# Substitutions in a minibinder against a cellulose binding domain-containing protein

Target, a cellulose binding domain-containing protein from Actinoplanes: MAEKTSASRPAAPKDNFSVTVGLAASWEEGYVGAVRVRNTGRAAASWTVTVSHSGQDNLRLLGTWNARGSQRGDTLTFTGGTLAPGASVTFGYQVSKAGRGNARPSGCSVVGGRCVVS

Starting binder: DVTPFYNNNLYVYMFVVEDEDGKEYDVELILIEEKDKDGNIKYRYLLIIVDEDDDMYFYTLTEDEYEKILKLIQ

Predicted complex (target, then binder):
Amino acid sequence: MAEKTSASRPAAPKDNFSVTVGLAASWEEGYVGAVRVRNTGRAAASWTVTVSHSGQDNLRLLGTWNARGSQRGDTLTFTGGTLAPGASVTFGYQVSKAGRGNARPSGCSVVGGRCVVS
Amino acid sequence: DVTPFYNNNLYVYMFVVEDEDGKEYDVELILIEEKDKDGNIKYRYLLIIVDEDDDMYFYTLTEDEYEKILKLIQ
């Protein structure tokens, strides 16, 4: 059945980007994340990806490649340049943490798209 | 084509490879440099492969495997 009675809002704004966050490597003191970003929309656009963590009070973003990264508490934000329709990029980052629990992402989001942690 | 990238504790080589069927894979070869609390330097070696369906595959390499791949792309 249809999700809503309104026909004015297709999924297009929510589906302009497809993002997957992967755990490339993990150890007691940190992890490396790898992120694949694809522009699934019809217009060239730049992108912003946010990666969240729960129970990771002493996270530190140590470095990034192929993107600009920043940190606010246990939330990491990454930005990149314009992707043409259908184009993709892989970026990555390194995180350190104190020796409490496993360092791993708990969630993610992307402006104008869908983000999954796999 | 190989695109080296260096940032703090990370050394990343990014390139594309093609299999026999013409499928392309984005490949990233990564050296991670860490210092432990005693000041000793520790290295980790990673390989990331992304296929045309945006599926990512991760491999931890030995130093020898890293060196061999590095020689092939230089």

All structures and outcomes here come from computed predictions, not from measurements.

## 1. Arg44Thr, Leu46Pro and Val50Pro

All three substitutions lie in the binder's fourth strand, where Arg44 rests on target Trp27, Leu46 on target Ala25 and Val32, and Val50 on target Arg36. This design is predicted to bind far less avidly than its parent, the best design so far (here the starting binder). No reliable complex emerges. Proline lacks the amide hydrogen needed for strand pairing, so two prolines probably disrupt the sheet, although no substitution is isolated. None is kept.

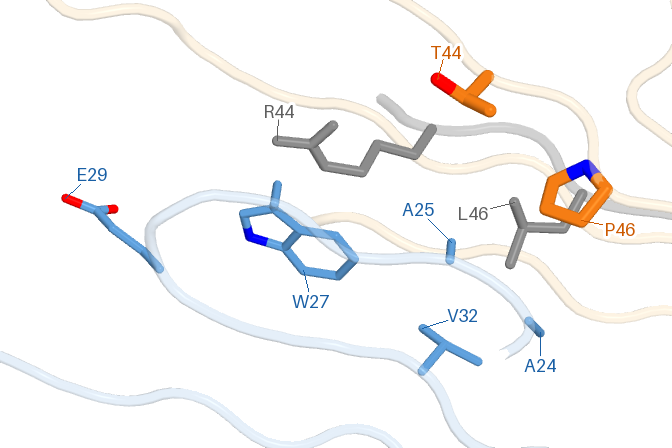
Leu46Pro and Arg44Thr near target Ala25, Trp27 and Val32, with old side chains gray, new ones orange and target residues blue. In every panel, a dashed line is a polar contact in that particular model; a bond that most other predictions lack is treated as absent in the text.

## 2. Arg44Asn, Glu52Asp and Asp54Ser

In the parent, Arg44 meets target Trp27, loop residue Glu52 grazes target Arg38, and Asp54 in the fifth strand forms salt bridges with target Arg36 and Arg38. The prediction is that these substitutions reduce binding, and they are dropped. Asn44 leaves Trp27, Asp52 only brushes the arginines, and Ser54 touches Arg36 but forms neither salt bridge. Lost charge pairing and lost packing may both contribute.

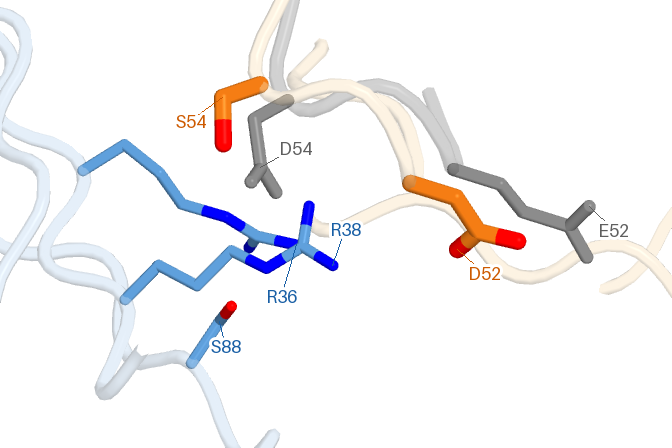
Asp54Ser and Glu52Asp beside target Arg36 and Arg38.

## 3. Val12Ala

Val12, in the binder's second strand, sits against target Trp65. Benchmarked against the parent, the Val12Ala design ranks lower for predicted binding. Ala12 makes no lasting contact, and binder Asn8 loses its hydrogen bond to the backbone of target Leu62. A methyl group is probably too short to reach the indole ring, and valine stays.

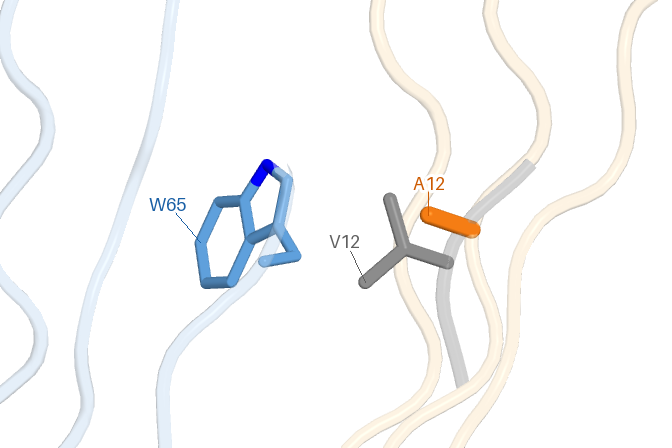
Val12Ala opposite target Trp65.

## 4. Phe58Trp

Phe58, in the binder's fifth strand, covers target Gly22, Leu23, Ala24 and Ala34. Taken alone, Phe58Trp may well bind less tightly than the parent, by prediction, and is not retained. Trp58 keeps the first three contacts but misses Ala34, and the hydrogen bond from binder Asn8 is lost. Glycine and alanine leave a shallow surface that suits a flat ring, but the larger indole may fit it less neatly.

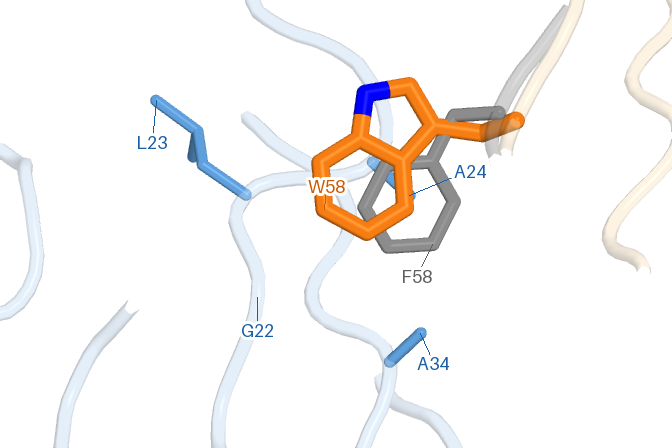
Phe58Trp over target Gly22, Leu23, Ala24 and Ala34.

## 5. Phe5Leu

Phe5, in the binder's first strand, leans on target Trp65. The binder with Phe5Leu is expected to bind about as avidly as the parent, which stays in place. Leu5 leaves Trp65 and only skims target Leu62 and Gly63. The phenyl contact therefore seems dispensable, perhaps because binder Leu10, Val12 and others also cover Trp65.

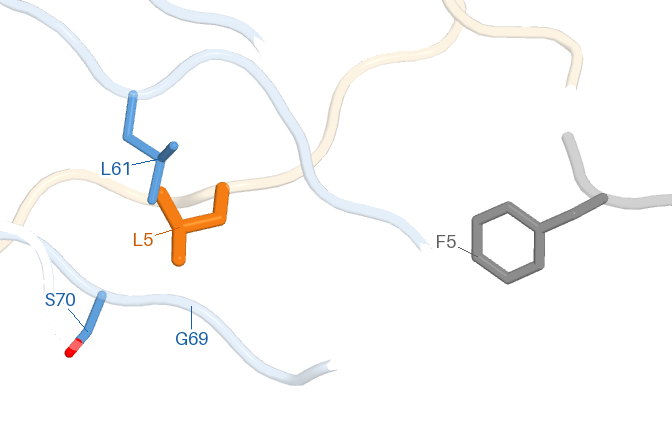
Phe5Leu with target Leu61, Gly69 and Ser70, the old binder superimposed on the new pose.

## 6. Phe58Leu

Leucine replaces the binder's Phe58 ring over target Gly22, Leu23, Ala24 and Ala34. The predicted effect is a large reduction in binding, so phenylalanine remains. Leu58 loses Ala34, which binder Ile48 now touches. Across the interface, binder Asn7 and Asn8 lose their hydrogen bonds to the target backbone, and binder Leu10 leaves target Gly63. Hydrophobicity alone appears insufficient: a branched side chain probably cannot lie along this patch as a phenyl ring does.

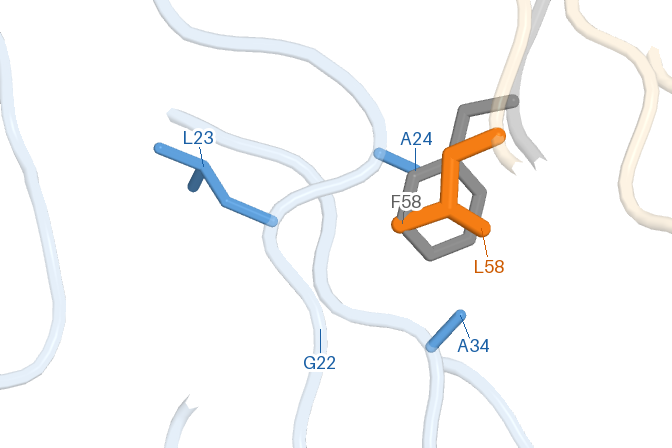
Phe58Leu over target Gly22, Leu23, Ala24 and Ala34.

## 7. Glu28Arg, Arg44Asn and Phe58Arg

Glu28, in the binder's third strand, hydrogen-bonds to target Trp65 and touches target Thr90. Binder Arg44 meets target Trp27, and Phe58 covers the shallow patch around target Gly22. Against the parent, this design ranks far lower for predicted binding and is discarded. Its placement is too uncertain to assign contacts. A charge on the nonpolar patch is a plausible cause, but the other substitutions may share the cost.

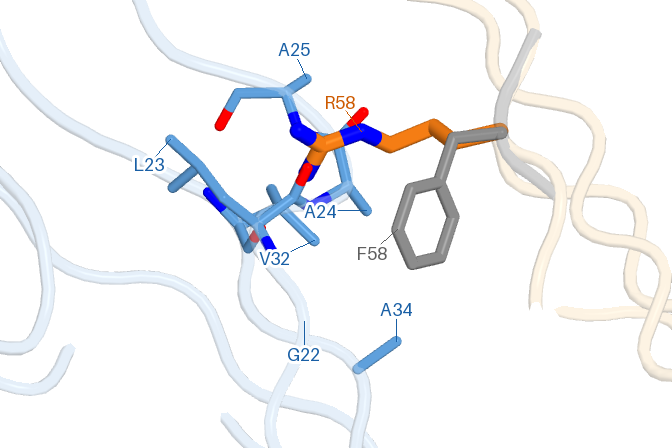
Phe58Arg near target Gly22, Leu23, Ala24 and Ala34, the variant superimposed on the earlier design's pose.

## 8. Asn8His

Asn8, in a binder loop, hydrogen-bonds to the backbone of target Leu62. On its own, Asn8His may well leave predicted binding about as tight as the parent's, and it is not adopted. His8 makes only glancing contact with Leu62. The hydrogen bond seems to be worth little, possibly because water can satisfy the same groups.

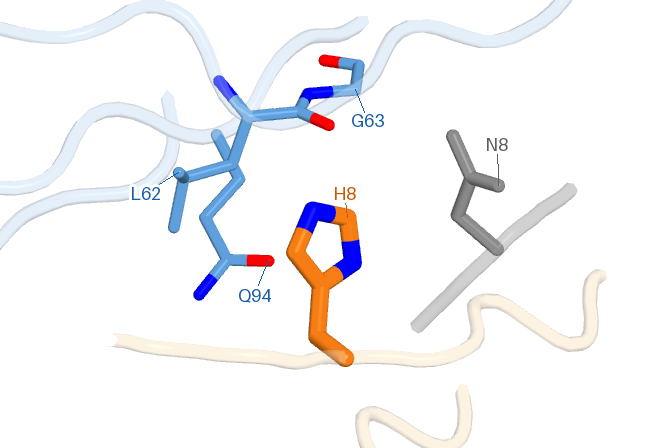
Asn8His near target Leu62, Gly63 and Gln94, the old binder superimposed on the new pose.

## 9. Arg44Asn

Binder Arg44, which lies against target Trp27, now changes alone. The binder with Arg44Asn is expected to bind less avidly than the parent, so arginine stays. Asn44 hardly reaches Trp27; binder Ile48 also leaves target Trp65, while binder Phe5 gains target Thr64. A long side chain probably covers the indole better, and a positive charge can interact favorably with an aromatic face. This substitution may account for part of the losses in designs 2 and 7.

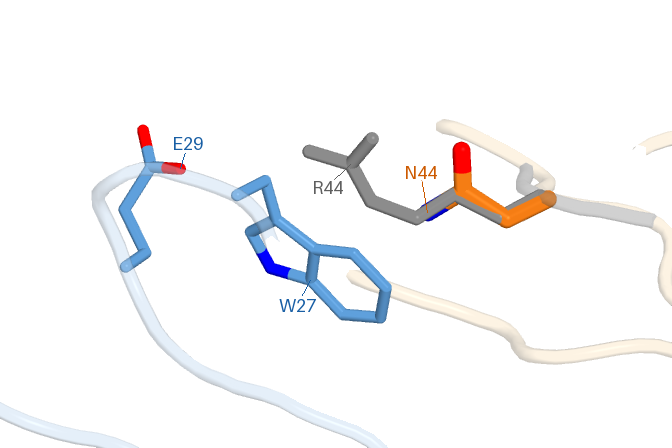
Arg44Asn beside target Trp27 and Glu29.

## 10. Ile32Leu, Arg44Trp and Leu46Met

In the binder's third and fourth strands, Ile32 touches target Val32, Arg44 target Trp27, and Leu46 target Ala25 and Val32. Together the substitutions are predicted to reduce binding, and none is kept. Trp44 and Met46 retain their partners, while Leu32 shifts to target Trp27 and Gln94. Binder Asn7, Asn8 and Leu10 lose contacts along target Leu62 to Thr64. The reshaped side chains may seat the sheet differently, but their effects cannot be separated.

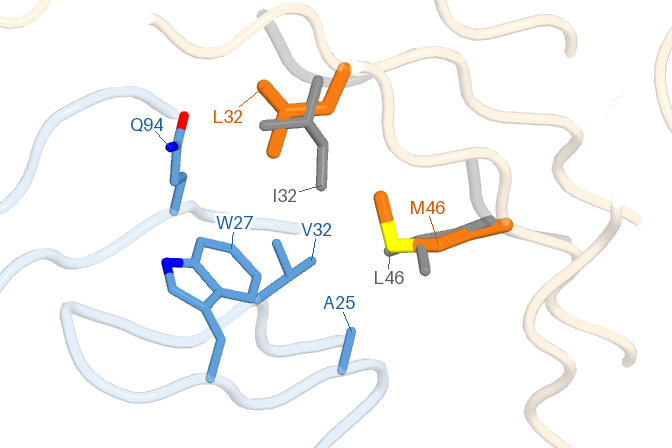
Ile32Leu and Leu46Met among target Ala25, Trp27, Val32 and Gln94.

## 11. Phe5Leu, Val50Glu and Phe58Ile

The parent places Phe5 on target Trp65, Val50 on target Arg36 and Phe58 on the shallow patch. Compared with it, this design ranks far lower for predicted binding and is set aside. No dependable binding mode is found. Since Phe5Leu alone is neutral and Phe58Leu very costly, losing the ring at position 58 is the leading suspect, though Val50Glu is not tested separately.

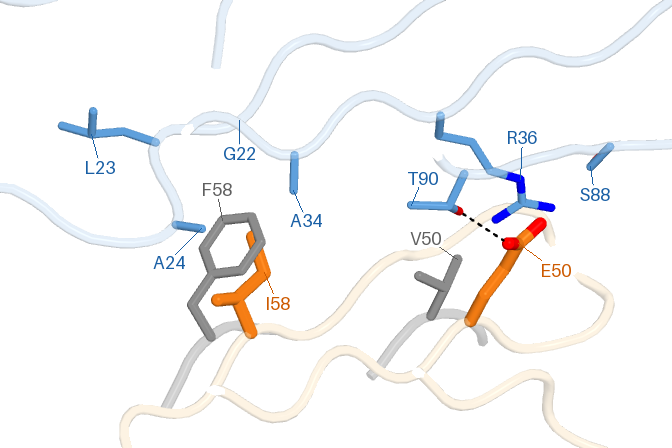
Phe58Ile and Val50Glu with target Gly22, Ala24, Ala34 and Arg36.

## 12. Phe5Tyr, Glu28Met and Glu63Lys

Binder Phe5 and Glu28 both contact target Trp65, and Glu28 also touches target Thr90. Glu63, in the binder's helix, has no stable target contact. Taken together, the substitutions may well tighten predicted binding, and this design becomes the parent.

Tyr5 spans target Thr64 and Trp65, Met28 lies against target Trp65 and Phe91, and Lys63 stays out of contact. Binder Met14 gains Trp65 and binder Asp26 hydrogen-bonds to Thr90, while Asn7 and Asn8 lose their bonds to the target backbone. Exchanging a carboxylate for a nonpolar chain beside Trp65 may lower the cost of shedding water, but no single substitution can be credited.

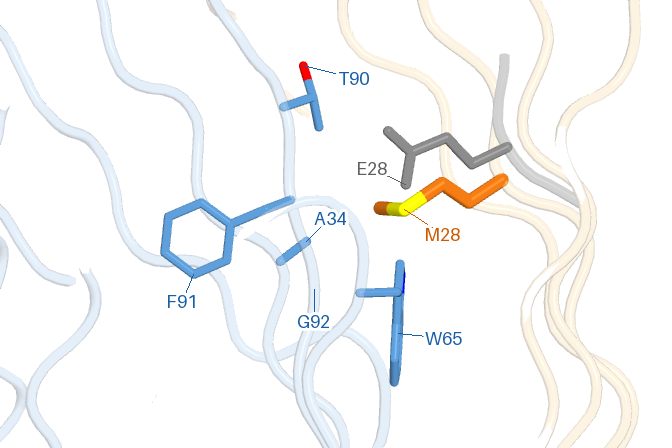
Glu28Met among target Ala34, Trp65, Thr90 and Phe91.

## 13. Leu10Thr, Val12Ile and Arg44Lys

In the binder's second strand, Leu10 touches target Trp65 and Gln94, and Val12 touches Trp65; binder Arg44 meets target Trp27. The design is expected to bind about as avidly as the new parent and is not carried forward. Thr10 gives up Trp65 but hydrogen-bonds to Gln94, while Ile12 and Lys44 keep their tryptophan contacts. These two plausibly preserve the relevant chemistry, a branched hydrophobe and a long cation.

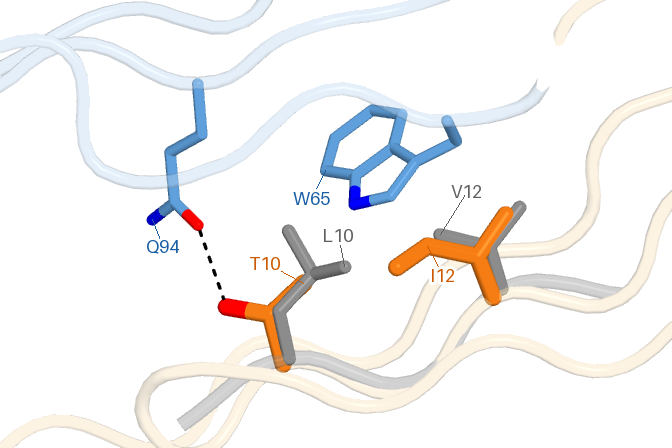
Leu10Thr and Val12Ile beside target Trp65 and Gln94.

## 14. Leu10Val, Met28Thr and Glu34Gln

Binder Leu10 contacts target Trp65 and Gln94, Met28 contacts target Trp65 and Phe91, and Glu34 in the third strand hydrogen-bonds to target Trp27. The prediction is essentially no change in binding, and the parent stands. Val10 keeps Trp65, Thr28 barely reaches it, and Gln34 only brushes target Trp27 and Glu29. The thinner contacts do not explain the even result, which suggests that methionine's packing is not essential to the gain in design 12.

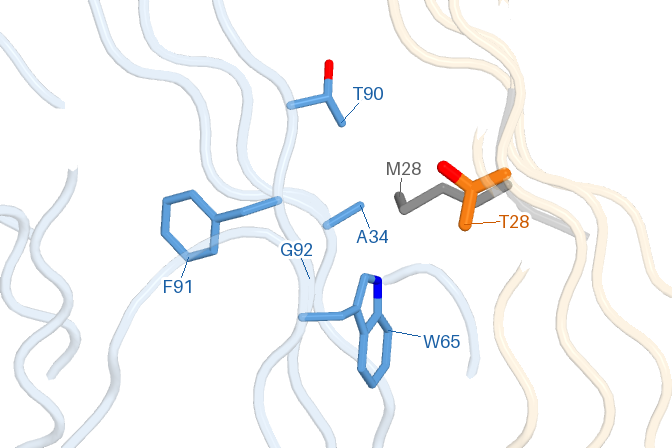
Met28Thr among target Ala34, Trp65, Thr90 and Phe91.

## 15. Tyr11Ile

Tyr11 lies in the binder's second strand and makes no persistent target contact. Benchmarked against the parent, Tyr11Ile ranks higher for predicted binding and is carried forward. Ile11 also stays off the target, although binder Met28 gains target Ala34. Because side chains alternate along a strand, position 11 probably faces away from the interface. A β-branched residue there may steady the strand or the binder's core, an effect the contacts cannot establish.

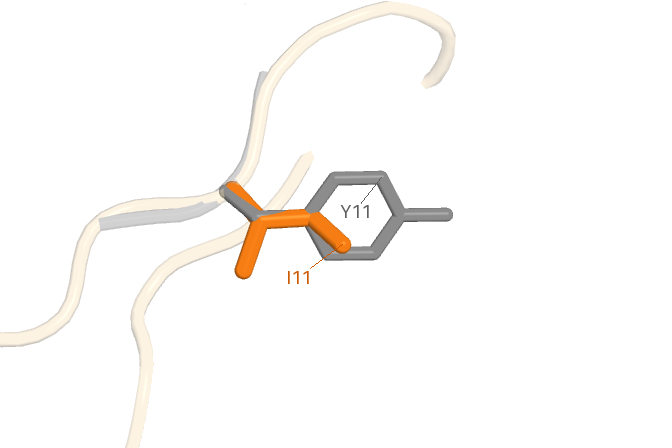
Tyr11Ile, with no target residue near enough to be drawn.

## 16. Glu24Leu, Asp36Lys and Ile41Val

Glu24 and Asp36, in the binder's third strand, and Ile41, in its fourth, all lack steady target contacts. As modelled, this design may well bind as tightly as the parent, which is retained. Leu24 and Val41 remain uninvolved, and Lys36 grazes target Glu29. Binder Glu34 loses its hydrogen bond to target Trp27 and approaches the like charge of Glu29. These changes are probably too peripheral to matter much, or they offset one another.

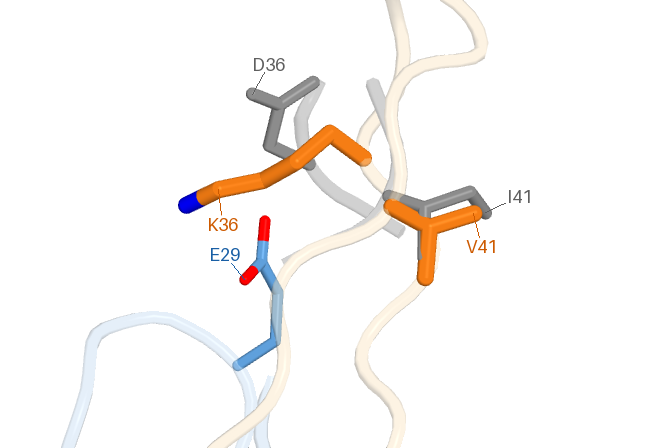
Asp36Lys and Ile41Val with target Glu29.

## 17. Asn7Leu, Glu34Asp and Asp36Lys

In the current parent, first-strand Asn7 hydrogen-bonds to target Gln94, Glu34 bonds to and rests on target Trp27, and Asp36 has no regular target partner. The binder with these substitutions is expected to bind about as avidly as the parent and does not replace it. Leu7 settles on target Gly63 and Trp65, and Lys36 forms a salt bridge with target Glu29. Asp34, however, leaves Trp27 and sits near that same carboxylate, so gains and losses may cancel.

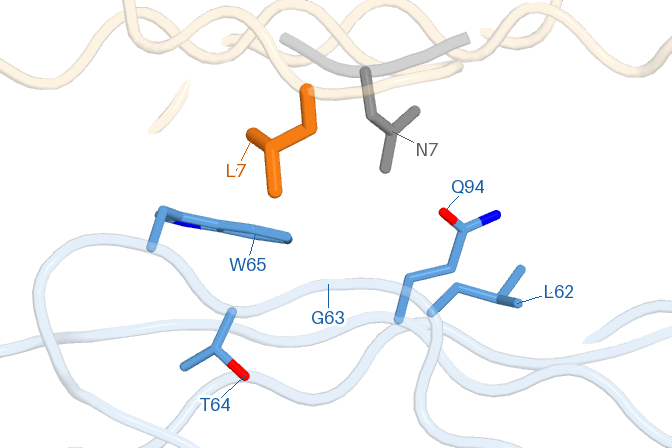
Asn7Leu near target Gly63, Trp65 and Gln94.

## 18. Ile11Tyr, Met14Gln and Glu24Val

Met14, in the binder's second strand, lies against target Trp65 and Asn66, whereas binder Ile11 and Glu24 have no steady target contacts. The combination is predicted to reduce binding and is dropped. Gln14 keeps Asn66 and hydrogen-bonds to the backbone of target Thr90 but loses Trp65; Tyr11 and Val24 stay off the target. Less nonpolar cover on Trp65 may matter, yet reversing the favorable substitution of design 15 could explain the loss by itself.

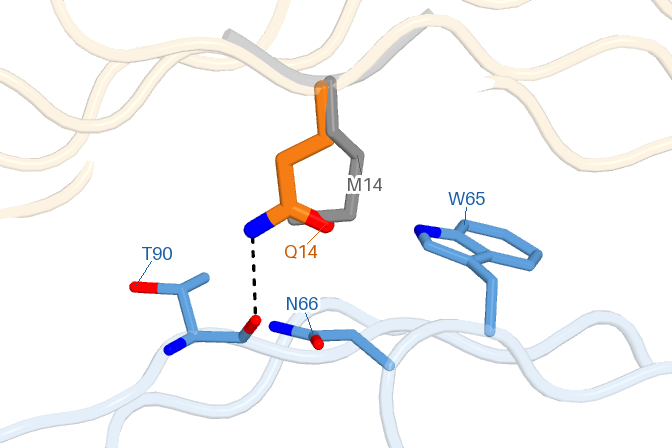
Met14Gln near target Trp65, Asn66 and Thr90.

## 19. Phe58Trp

In this parent, Phe58 covers target Gly22, Leu23 and Ala24. Taken alone, Phe58Trp may well weaken predicted binding, and it is not kept. Trp58 touches the same residues, while binder Ile48 loses target Ala34 and binder Met14 gains target Thr90. As in design 4, a contact with Ala34 disappears, consistent with a bulkier ring disturbing the close fit of the two sheets.

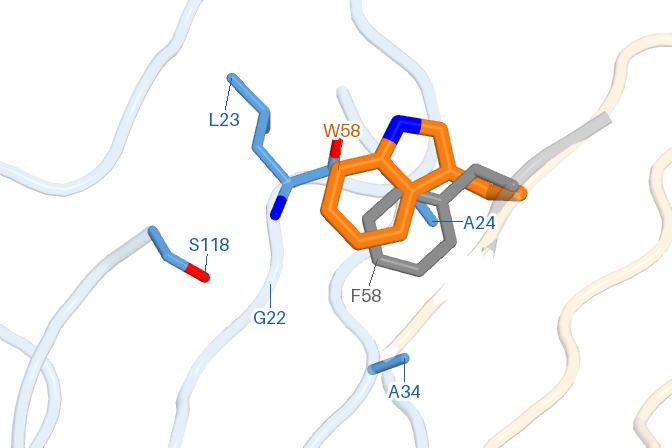
Phe58Trp with target Gly22, Leu23, Ala24 and Ala34.

## The best design and what the target favors

Design 15 is the best overall and is predicted to bind better than the starting binder. It carries Phe5Tyr, Tyr11Ile, Glu28Met and Glu63Lys.

Final binder: DVTPYYNNNLIVYMFVVEDEDGKEYDVMLILIEEKDKDGNIKYRYLLIIVDEDDDMYFYTLTKDEYEKILKLIQ

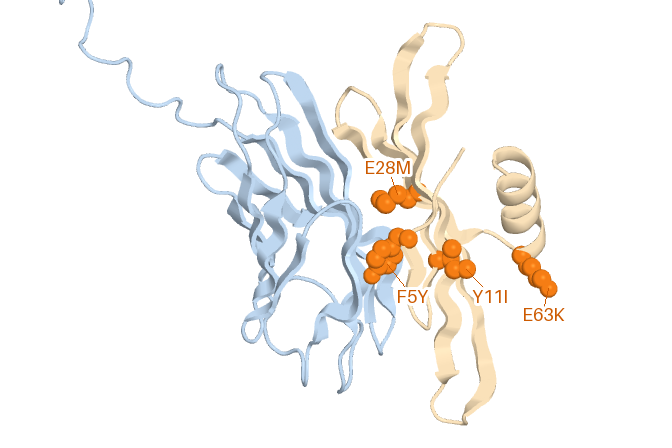
The whole final complex, with the target pale blue, the binder pale orange and side chains that differ from the start as orange spheres.

The predictions favor a binder sheet with a largely nonpolar face laid across the target's strands. The clearest preference is for phenylalanine at binder position 58, over target Gly22 to Ala24, where tryptophan fares worse and leucine far worse. Target Trp65 favors a branched hydrophobe at binder position 12, and target Trp27 a long cation at position 44. Valine and arginine fill these roles, with isoleucine and lysine tolerated in combination.

Binder Asp54 and Asp26 supply negative charge to the target's Arg36 and Arg38 region, while binder Leu46, Ile48, Val50 and Met56 provide nonpolar packing, though none of these is tested alone. Tyr5, Met28 and Lys63 are favored as a group, and Ile11 helps without touching the target. Binder positions 5, 7, 8, 10, 34 and 36 appear more forgiving, and new polar contacts there bring no net predicted gain in the combinations tried.

The predictions argue against shortening binder residues 12 or 44 and against replacing Phe58. Less directly, they also disfavor removing the charge of Asp54 and placing prolines in an interface strand.